Minibinder variants against a Streptomyces ASCH domain-containing protein

The target was an ASCH domain-containing protein from Streptomyces.

Target sequence: MKALTIRQPWADAIIHQTKRTENRTWKTTYRGPVLIHAGAAHDPQAAIYGPRPDIRSAILAIASITDCHYSDDGQCCGPWGNEHTYHWTLANVTPLPTPVPCKGRLGLWTPSDDVTTRATQQTEGNPR

Starting binder: QPNYYFLPFPNNKKVKEKLQSPKIKKLVIDLLVKNSTARSRAAYEKMSPEELIKAIAEAIRGAKDPDKLMFEIKKALKAPQ

The two are predicted to dock like this:
Amino acid sequence: MKALTIRQPWADAIIHQTKRTENRTWKTTYRGPVLIHAGAAHDPQAAIYGPRPDIRSAILAIASITDCHYSDDGQCCGPWGNEHTYHWTLANVTPLPTPVPCKGRLGLWTPSDDVTTRATQQTEGNPR
Amino acid sequence: QPNYYFLPFPNNKKVKEKLQSPKIKKLVIDLLVKNSTARSRAAYEKMSPEELIKAIAEAIRGAKDPDKLMFEIKKALKAPQ
């Protein structure tokens, strides 16, 4: 199963808010299940109301990548889609009751079998 | 559950610069008054850009449709000065 590393607070915006568009300068043809990974870094330019999130370097949820398209004006995908970027559409976000600690990697990466099993077992029964 | 809320804007510094524009400030305050009863127009008009960013977050957190309000404010911040 693939994982995608996302800086905080944007990983928490997927888990706890309505963020379903991830902005990247590069496209993907991958469609299917993805582990949402909170990276080690925090975006220093993010506008935050409230205390800073504290979960880093961990898998937070299972989702699906269902689309990837370029957006010039940023108008197609609600408030979370930026202009002049690829919009990666996320669906079926299932938060993990217990985050799975691991280091992140660039791009779409494949966690160890142990990390993947720890994540998928928490969503009960058949991970498909 | 976390007590925080994030705004889908390019960065705080750029948002503060945009809110210096009387036209953009007015557009944002119009949206806040329309979508929140927490503060009067006069109260928003006295706010600094830093105070307005907090007020925006409060209004979005309490909105019936937070995504719609976020999108409208994002568009107002892109308006010509």

All structures here were modelled, and every effect on binding is a prediction drawn from them, not a measurement.

The first variant changed F to V at binder position 71, in helix 5, where the ring lay against target Q75, G78 and P79. The prediction: essentially no change in binding. Valine still reached G78 and P79 but not Q75, and binder K74 lost its hydrogen bond to target N82. A smaller hydrophobic side chain apparently sufficed. The starting design remained the current lead.

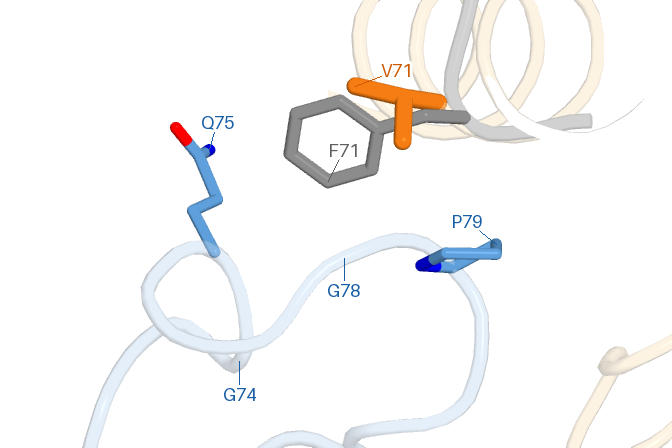
F to V at position 71, with the old side chain gray, the new one orange, and target G74, Q75, G78 and P79 blue. Each close-up shows one of several predicted models, with close polar atoms joined by dashes; a bond that most other predictions lack is treated as absent in the text.

Next came Y to V at position 5, in strand 1, with N to I at position 12, in helix 1. Binder Y5 had touched target Q17 and Y49, pairing with the Y49 backbone, while N12 met target A47. Modelled in complex, this variant seemed a much stronger binder and became the current lead. V5 kept only the backbone pairing, and I12 rested against target Q45 and A47, adding a backbone hydrogen bond with Q45. Valine suits strands and isoleucine offers more nonpolar surface, so either mutation may have helped.

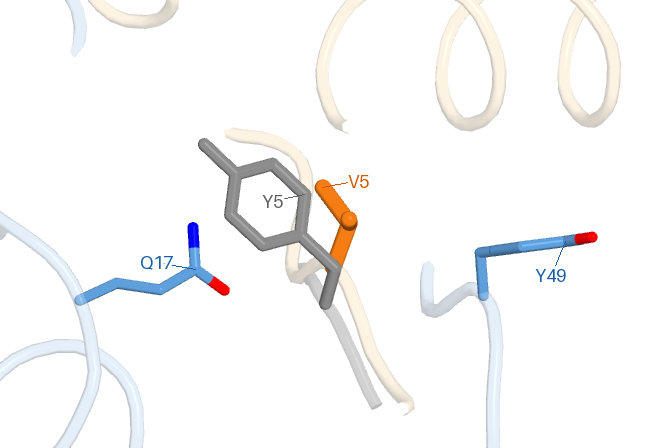
Y to V at position 5, beside target Q17 and Y49.

Two loop mutations followed, Y to V at position 4 and F to Q at position 9. Binder Y4 had contacted target H16, G50 and P51, while F9 only grazed target W10, Q45 and A46. Predicted affinity fell sharply. V4 no longer reached H16, and Q9 had no lasting target contact. Reduced packing could be responsible, as could a role for F9 in shaping the binder's own loop.

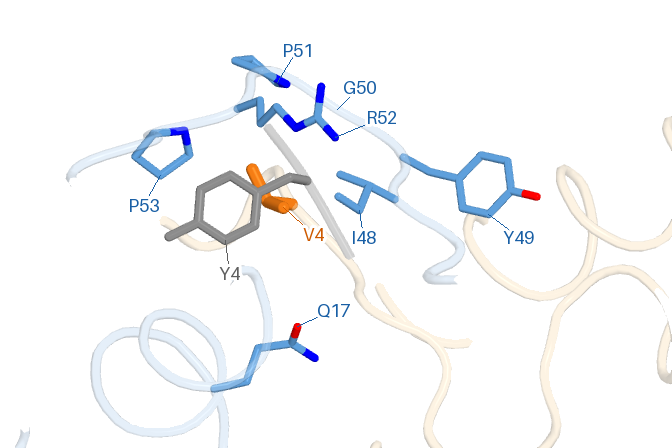
Y to V at position 4, with target Q17 and I48 through P53.

Binder N11, a loop residue, had only brushed target Q45. Changing N to T at position 11 weakened predicted binding. Threonine sat more closely against Q45, but binder P10 lost contact with target N82, and binder K78 lost a hydrogen bond to the target D73 backbone. The branched side chain may have altered the loop and shifted how the binder sat.

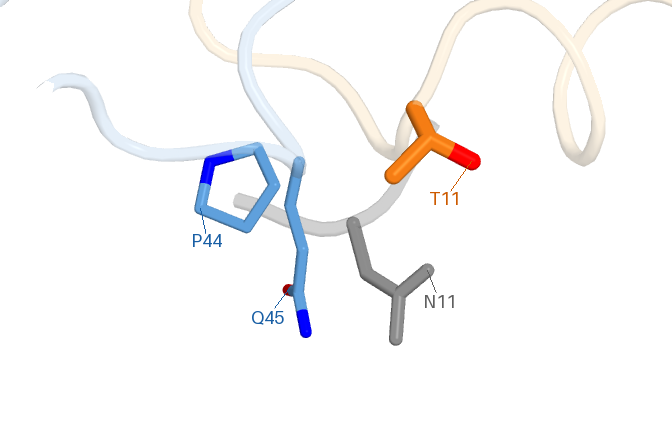
N to T at position 11, near target P44 and Q45.

K to D at position 13, in helix 1, was combined with I to V at position 60, in helix 4. The lysine had leaned on target Q45, and the isoleucine had no consistent target contact. This variant was predicted to outperform the current lead and replaced it. D13 hydrogen-bonded to Q45 through both backbone and side chain, and the binder I12 backbone gained a further bond to Q45. V60 stayed out of the interface. The gain could have come from these polar contacts or from a change within the binder's fold.

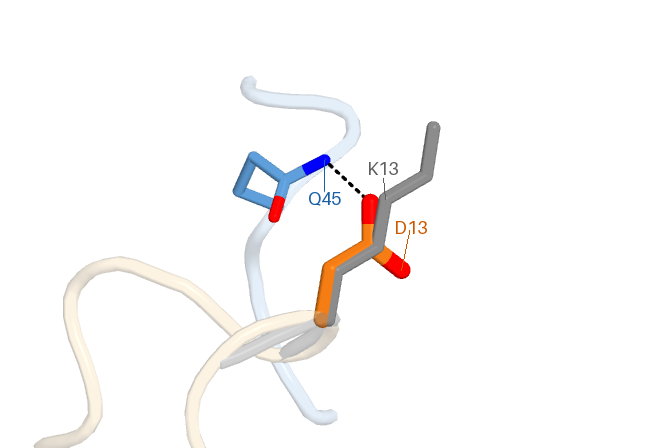
K to D at position 13, next to target Q45.

Another variant paired V to L at position 5 with P to E at position 8. Binder V5 had touched target Y49 and paired with its backbone, and P8, just past the strand, lay against target P79 and W80. Carrying both mutations, the binder was expected to attach far less firmly. L5 retained the backbone pairing. E8 left P79 but formed a salt bridge with target K19 and a hydrogen bond to target N23, while binder I12 and D13 lost bonds to target Q45. The new polar contacts probably could not repay the disturbance nearby.

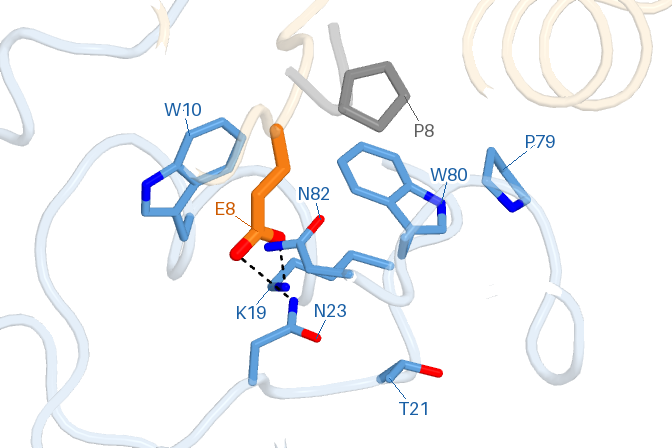
P to E at position 8, among target W10, K19, N23, P79 and W80.

In strand 1, binder F6 had nestled among target P9, D12, A13, Q17, I48 and R52, with a backbone hydrogen bond to Q17. F to I at position 6 strengthened predicted binding and was carried into the current lead. Isoleucine gave up R52, kept the rest and also reached target W10 and W80. Its branched shape seemed to fit this largely hydrophobic pocket better than a flat ring.

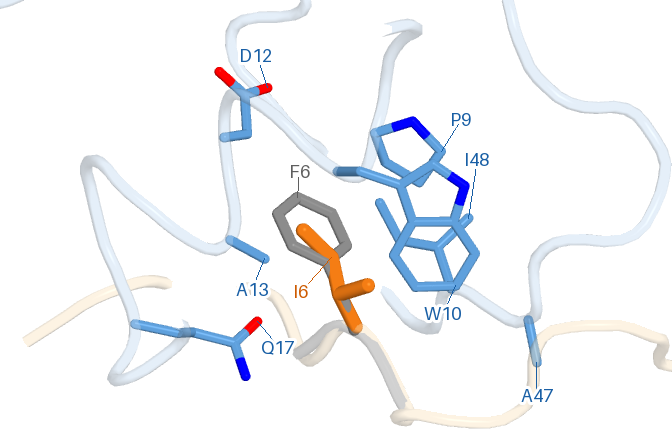
F to I at position 6, among target P9, W10, D12, A13, Q17 and I48.

K to R at position 75 altered a helix 5 residue that only skimmed target Q75. The variant was predicted to roughly match the current lead, which was kept. Arginine made equally little contact, suggesting that the choice of positive side chain mattered little at this edge.

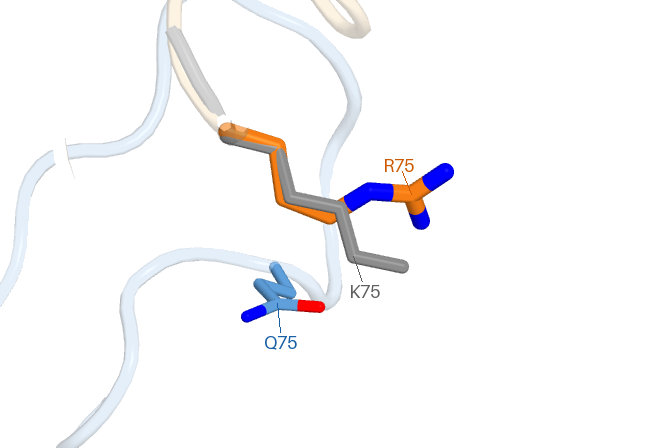
K to R at position 75, near target Q75.

P to I at position 8 came with A to Q at position 57, in helix 4. The proline had rested on target P79 and W80, and the alanine on target Y49. In the modelled complex, this appeared to be a much weaker binder. Both new residues kept those partners, and Q57 added a hydrogen bond to the target I48 backbone. However, binder I6 lost target W80, and binder P10 and K74 lost target N82. A less rigid loop or extra bulk at position 57 may have unsettled the fit.

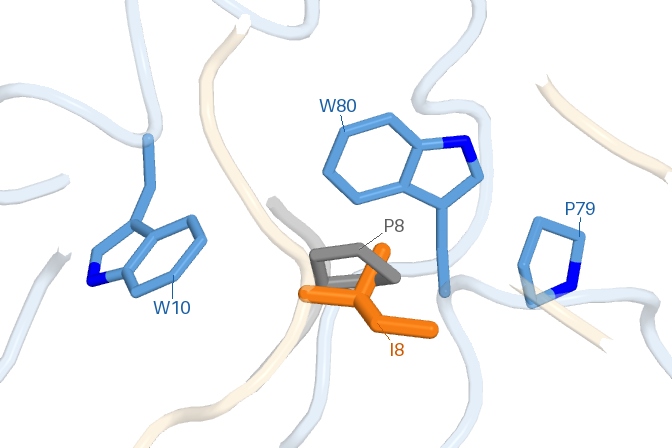
P to I at position 8, with target W10, P79 and W80.

D to R at position 13 reversed the charge of a residue hydrogen-bonded to target Q45. Computed affinity stayed about as it was, and aspartate was retained. Arginine hardly met Q45, and binder I12 also lost a bond to it. These bonds therefore looked dispensable, which cautioned against crediting the earlier gain to D13 alone.

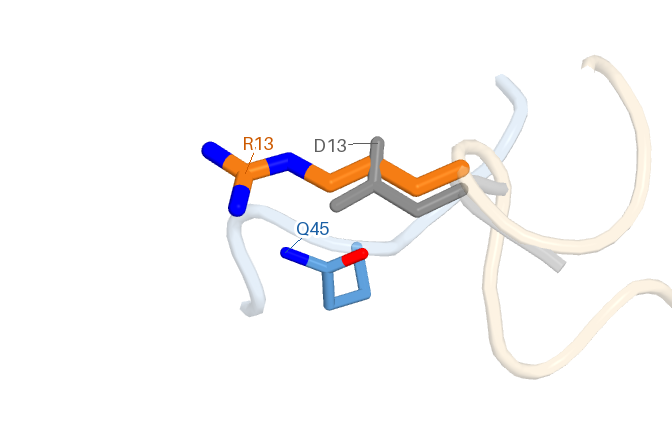
D to R at position 13, beside target Q45.

Y to R at position 4 was tried with D to N at position 13. The tyrosine had spanned target H16, I48 and G50 through P53, and the aspartate had bonded to target Q45. Together they left predicted binding about unchanged, and neither was kept. R4 touched I48 and formed a salt bridge with target D12, while N13 made only faint contact with Q45. The salt bridge may have compensated for the lost aromatic packing.

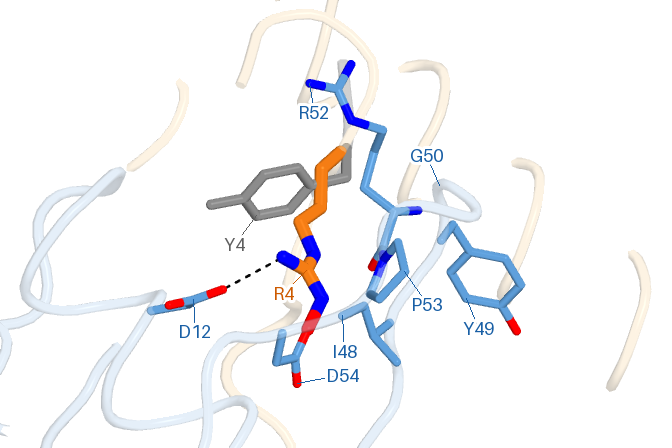
Y to R at position 4, with target D12, I48, G50, R52 and P53.

Binder D67, in helix 5, had touched target T18 and P79 and hydrogen-bonded to T18. With D to L at position 67, the binder was expected to hold about as firmly, so the current lead stood. Leucine kept both neighbours without the hydrogen bond, suggesting that nonpolar contact served equally well.

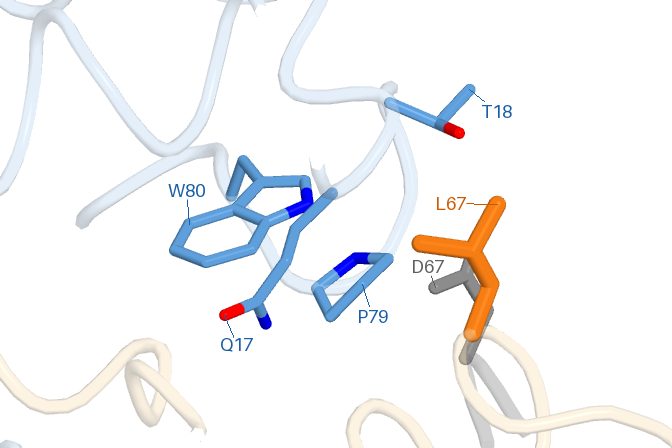
D to L at position 67, near target Q17, T18, P79 and W80.

P to S at position 10 replaced a loop residue lying against target N82. The computed result: no real change in binding, and proline stayed. Serine made only glancing contact with target W10, D43, Q45 and N82, so neither the rigidity nor the packing of this proline seemed essential.

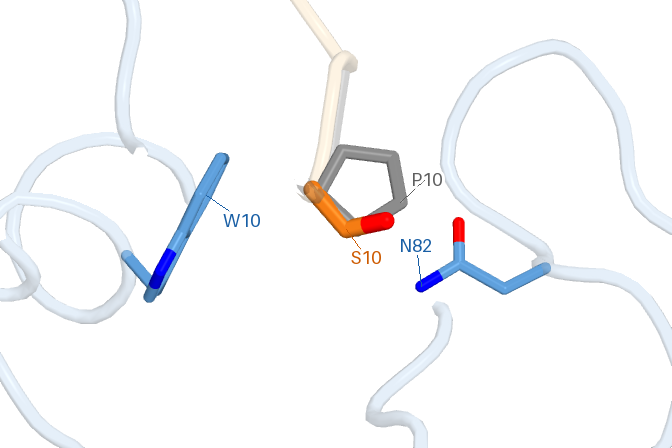
P to S at position 10, with target W10 and N82.

L to K at position 7 was joined by K to N at position 78. Binder L7, in the strand, had touched target A47 and paired with its backbone. K78, in helix 5, had made a salt bridge with target E83 and a hydrogen bond to the target D73 backbone. Modelled with the target, the variant looked a far weaker binder. K7 preserved the A47 contacts, but N78 scarcely reached E83, and binder M70 came away from target P79 and W80. Losing the salt bridge was a plausible cause, though placing a charge on the strand may also have hurt.

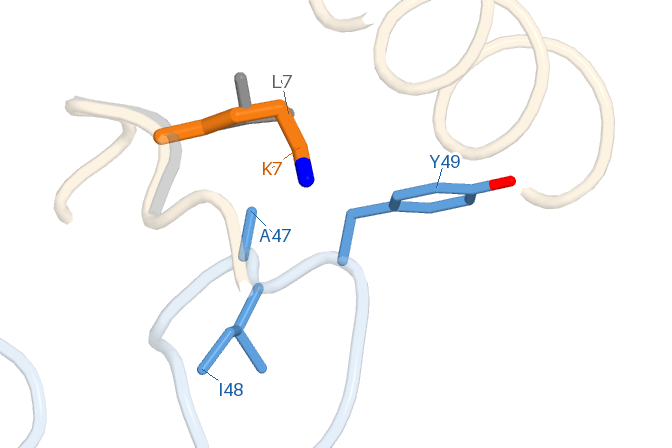
L to K at position 7, alongside target A47, I48 and Y49.

F to L at position 71 removed the ring that covered target Q75, G78 and P79. Predicted affinity was much the same, and the current lead was unchanged. Leucine touched only P79, which binder K74 now also contacted. As with valine, this patch did not appear to need an aromatic residue.

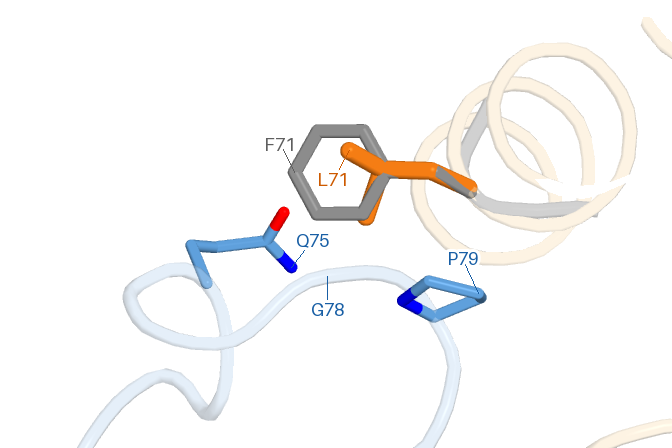
F to L at position 71, beside target Q75, G78 and P79.

I to L at position 6 was combined with K to Y at position 74. The isoleucine had filled the pocket around target A13 and I48, while the helix 5 lysine hydrogen-bonded to target N82 and the backbones of P79 and G81. The pair greatly weakened predicted binding. L6 kept its backbone bond to target Q17 but packed only against target P9, W10 and W80, and Y74 bonded only to G81. Leucine's different branching may have filled the pocket poorly, and tyrosine probably could not reproduce lysine's hydrogen bonding.

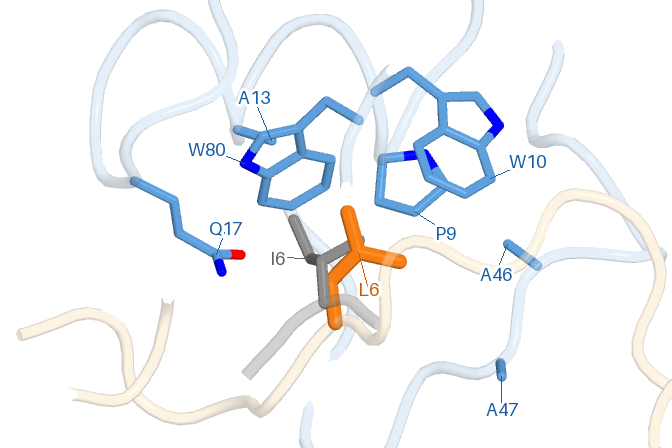
I to L at position 6, among target P9, W10, A13, Q17 and W80.

P to Q at position 8 accompanied F to L at position 9. The proline had sat on target P79 and W80, with the phenylalanine just brushing target W10, Q45 and A46. The current lead was predicted to remain the better binder by far. Q8 kept the proline's partners, touched W10 and hydrogen-bonded to target N82, while L9 grazed target A47. Binder I6 again lost target W80, and binder P10 lost N82, hinting that one or both mutations had reshaped the loop.

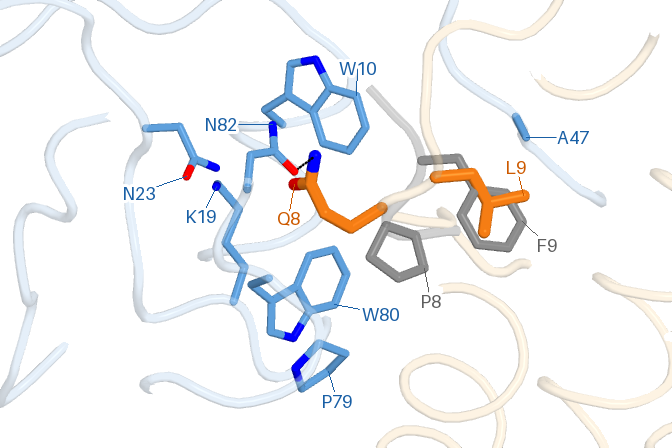
P to Q at position 8 and F to L at position 9, with target W10, A47, P79, W80 and N82.

I to P at position 12 was paired with K to Q at position 74. The isoleucine had touched target Q45 and A47, bonding to Q45 through its backbone, and the lysine had bonded to target P79, G81 and N82. With these mutations, the binder was expected to attach much less firmly. P12 still touched Q45, but both it and binder D13 lost their hydrogen bonds there, and Q74 held only P79. Proline has no backbone NH to donate and glutamine lacks lysine's charge, so either could have contributed.

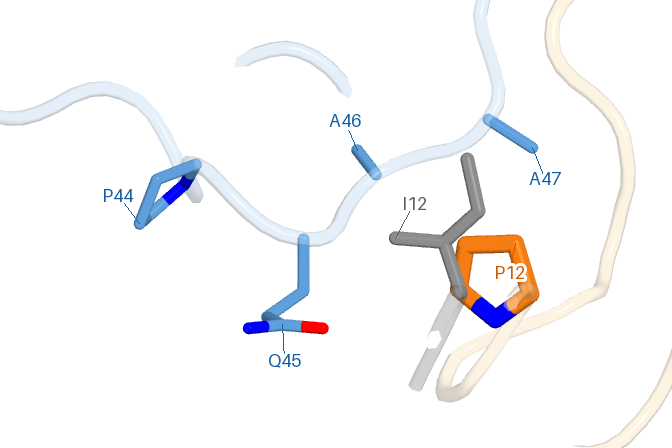
I to P at position 12, next to target P44, Q45, A46 and A47.

The best design overall carried Y to V at position 5, F to I at position 6, N to I at position 12, K to D at position 13 and I to V at position 60. It was predicted to bind far better than the start, and its interface was modelled with confidence.

Final binder: QPNYVILPFPNIDKVKEKLQSPKIKKLVIDLLVKNSTARSRAAYEKMSPEELIKAIAEAVRGAKDPDKLMFEIKKALKAPQ

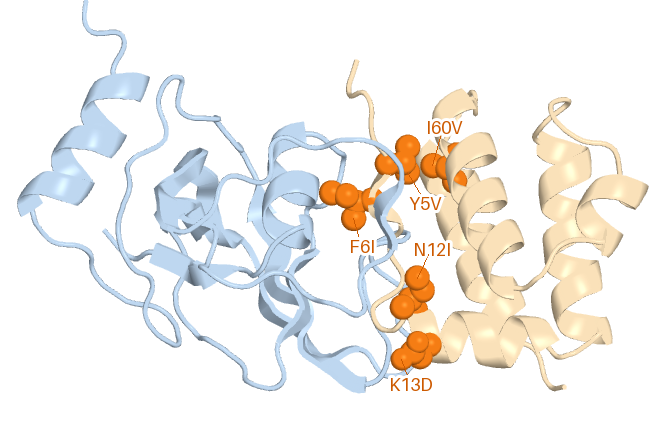
The whole final complex, with the target pale blue, the binder pale orange and the side chains that differ from the start as orange spheres.

The predictions favored a binder strand whose backbone paired with target Y49 and A47 through positions 5 and 7, with isoleucine at position 6 filling the pocket lined by target P9, W10, A13, I48 and W80. That isoleucine was the only gain isolated by a single mutation. They also favored valine at position 5 together with isoleucine at position 12, whose backbone bonded to target Q45. Along target P79 through E83, the preferred binder residues were proline at position 8 for packing, lysine at 74 for hydrogen bonds and lysine at 78 for a salt bridge, although all three were varied only alongside other mutations.

The predictions argued against threonine at position 11 and, on the evidence of paired mutations, against leucine at 6, lysine at 7, proline at 12 and replacing binder P8, F9, K74 or K78. Binder positions 10, 13, 67, 71 and 75 tolerated single substitutions, and position 4 accepted arginine in place of tyrosine. Added polar contacts were no guarantee of better predicted binding, particularly when neighbouring contacts were lost.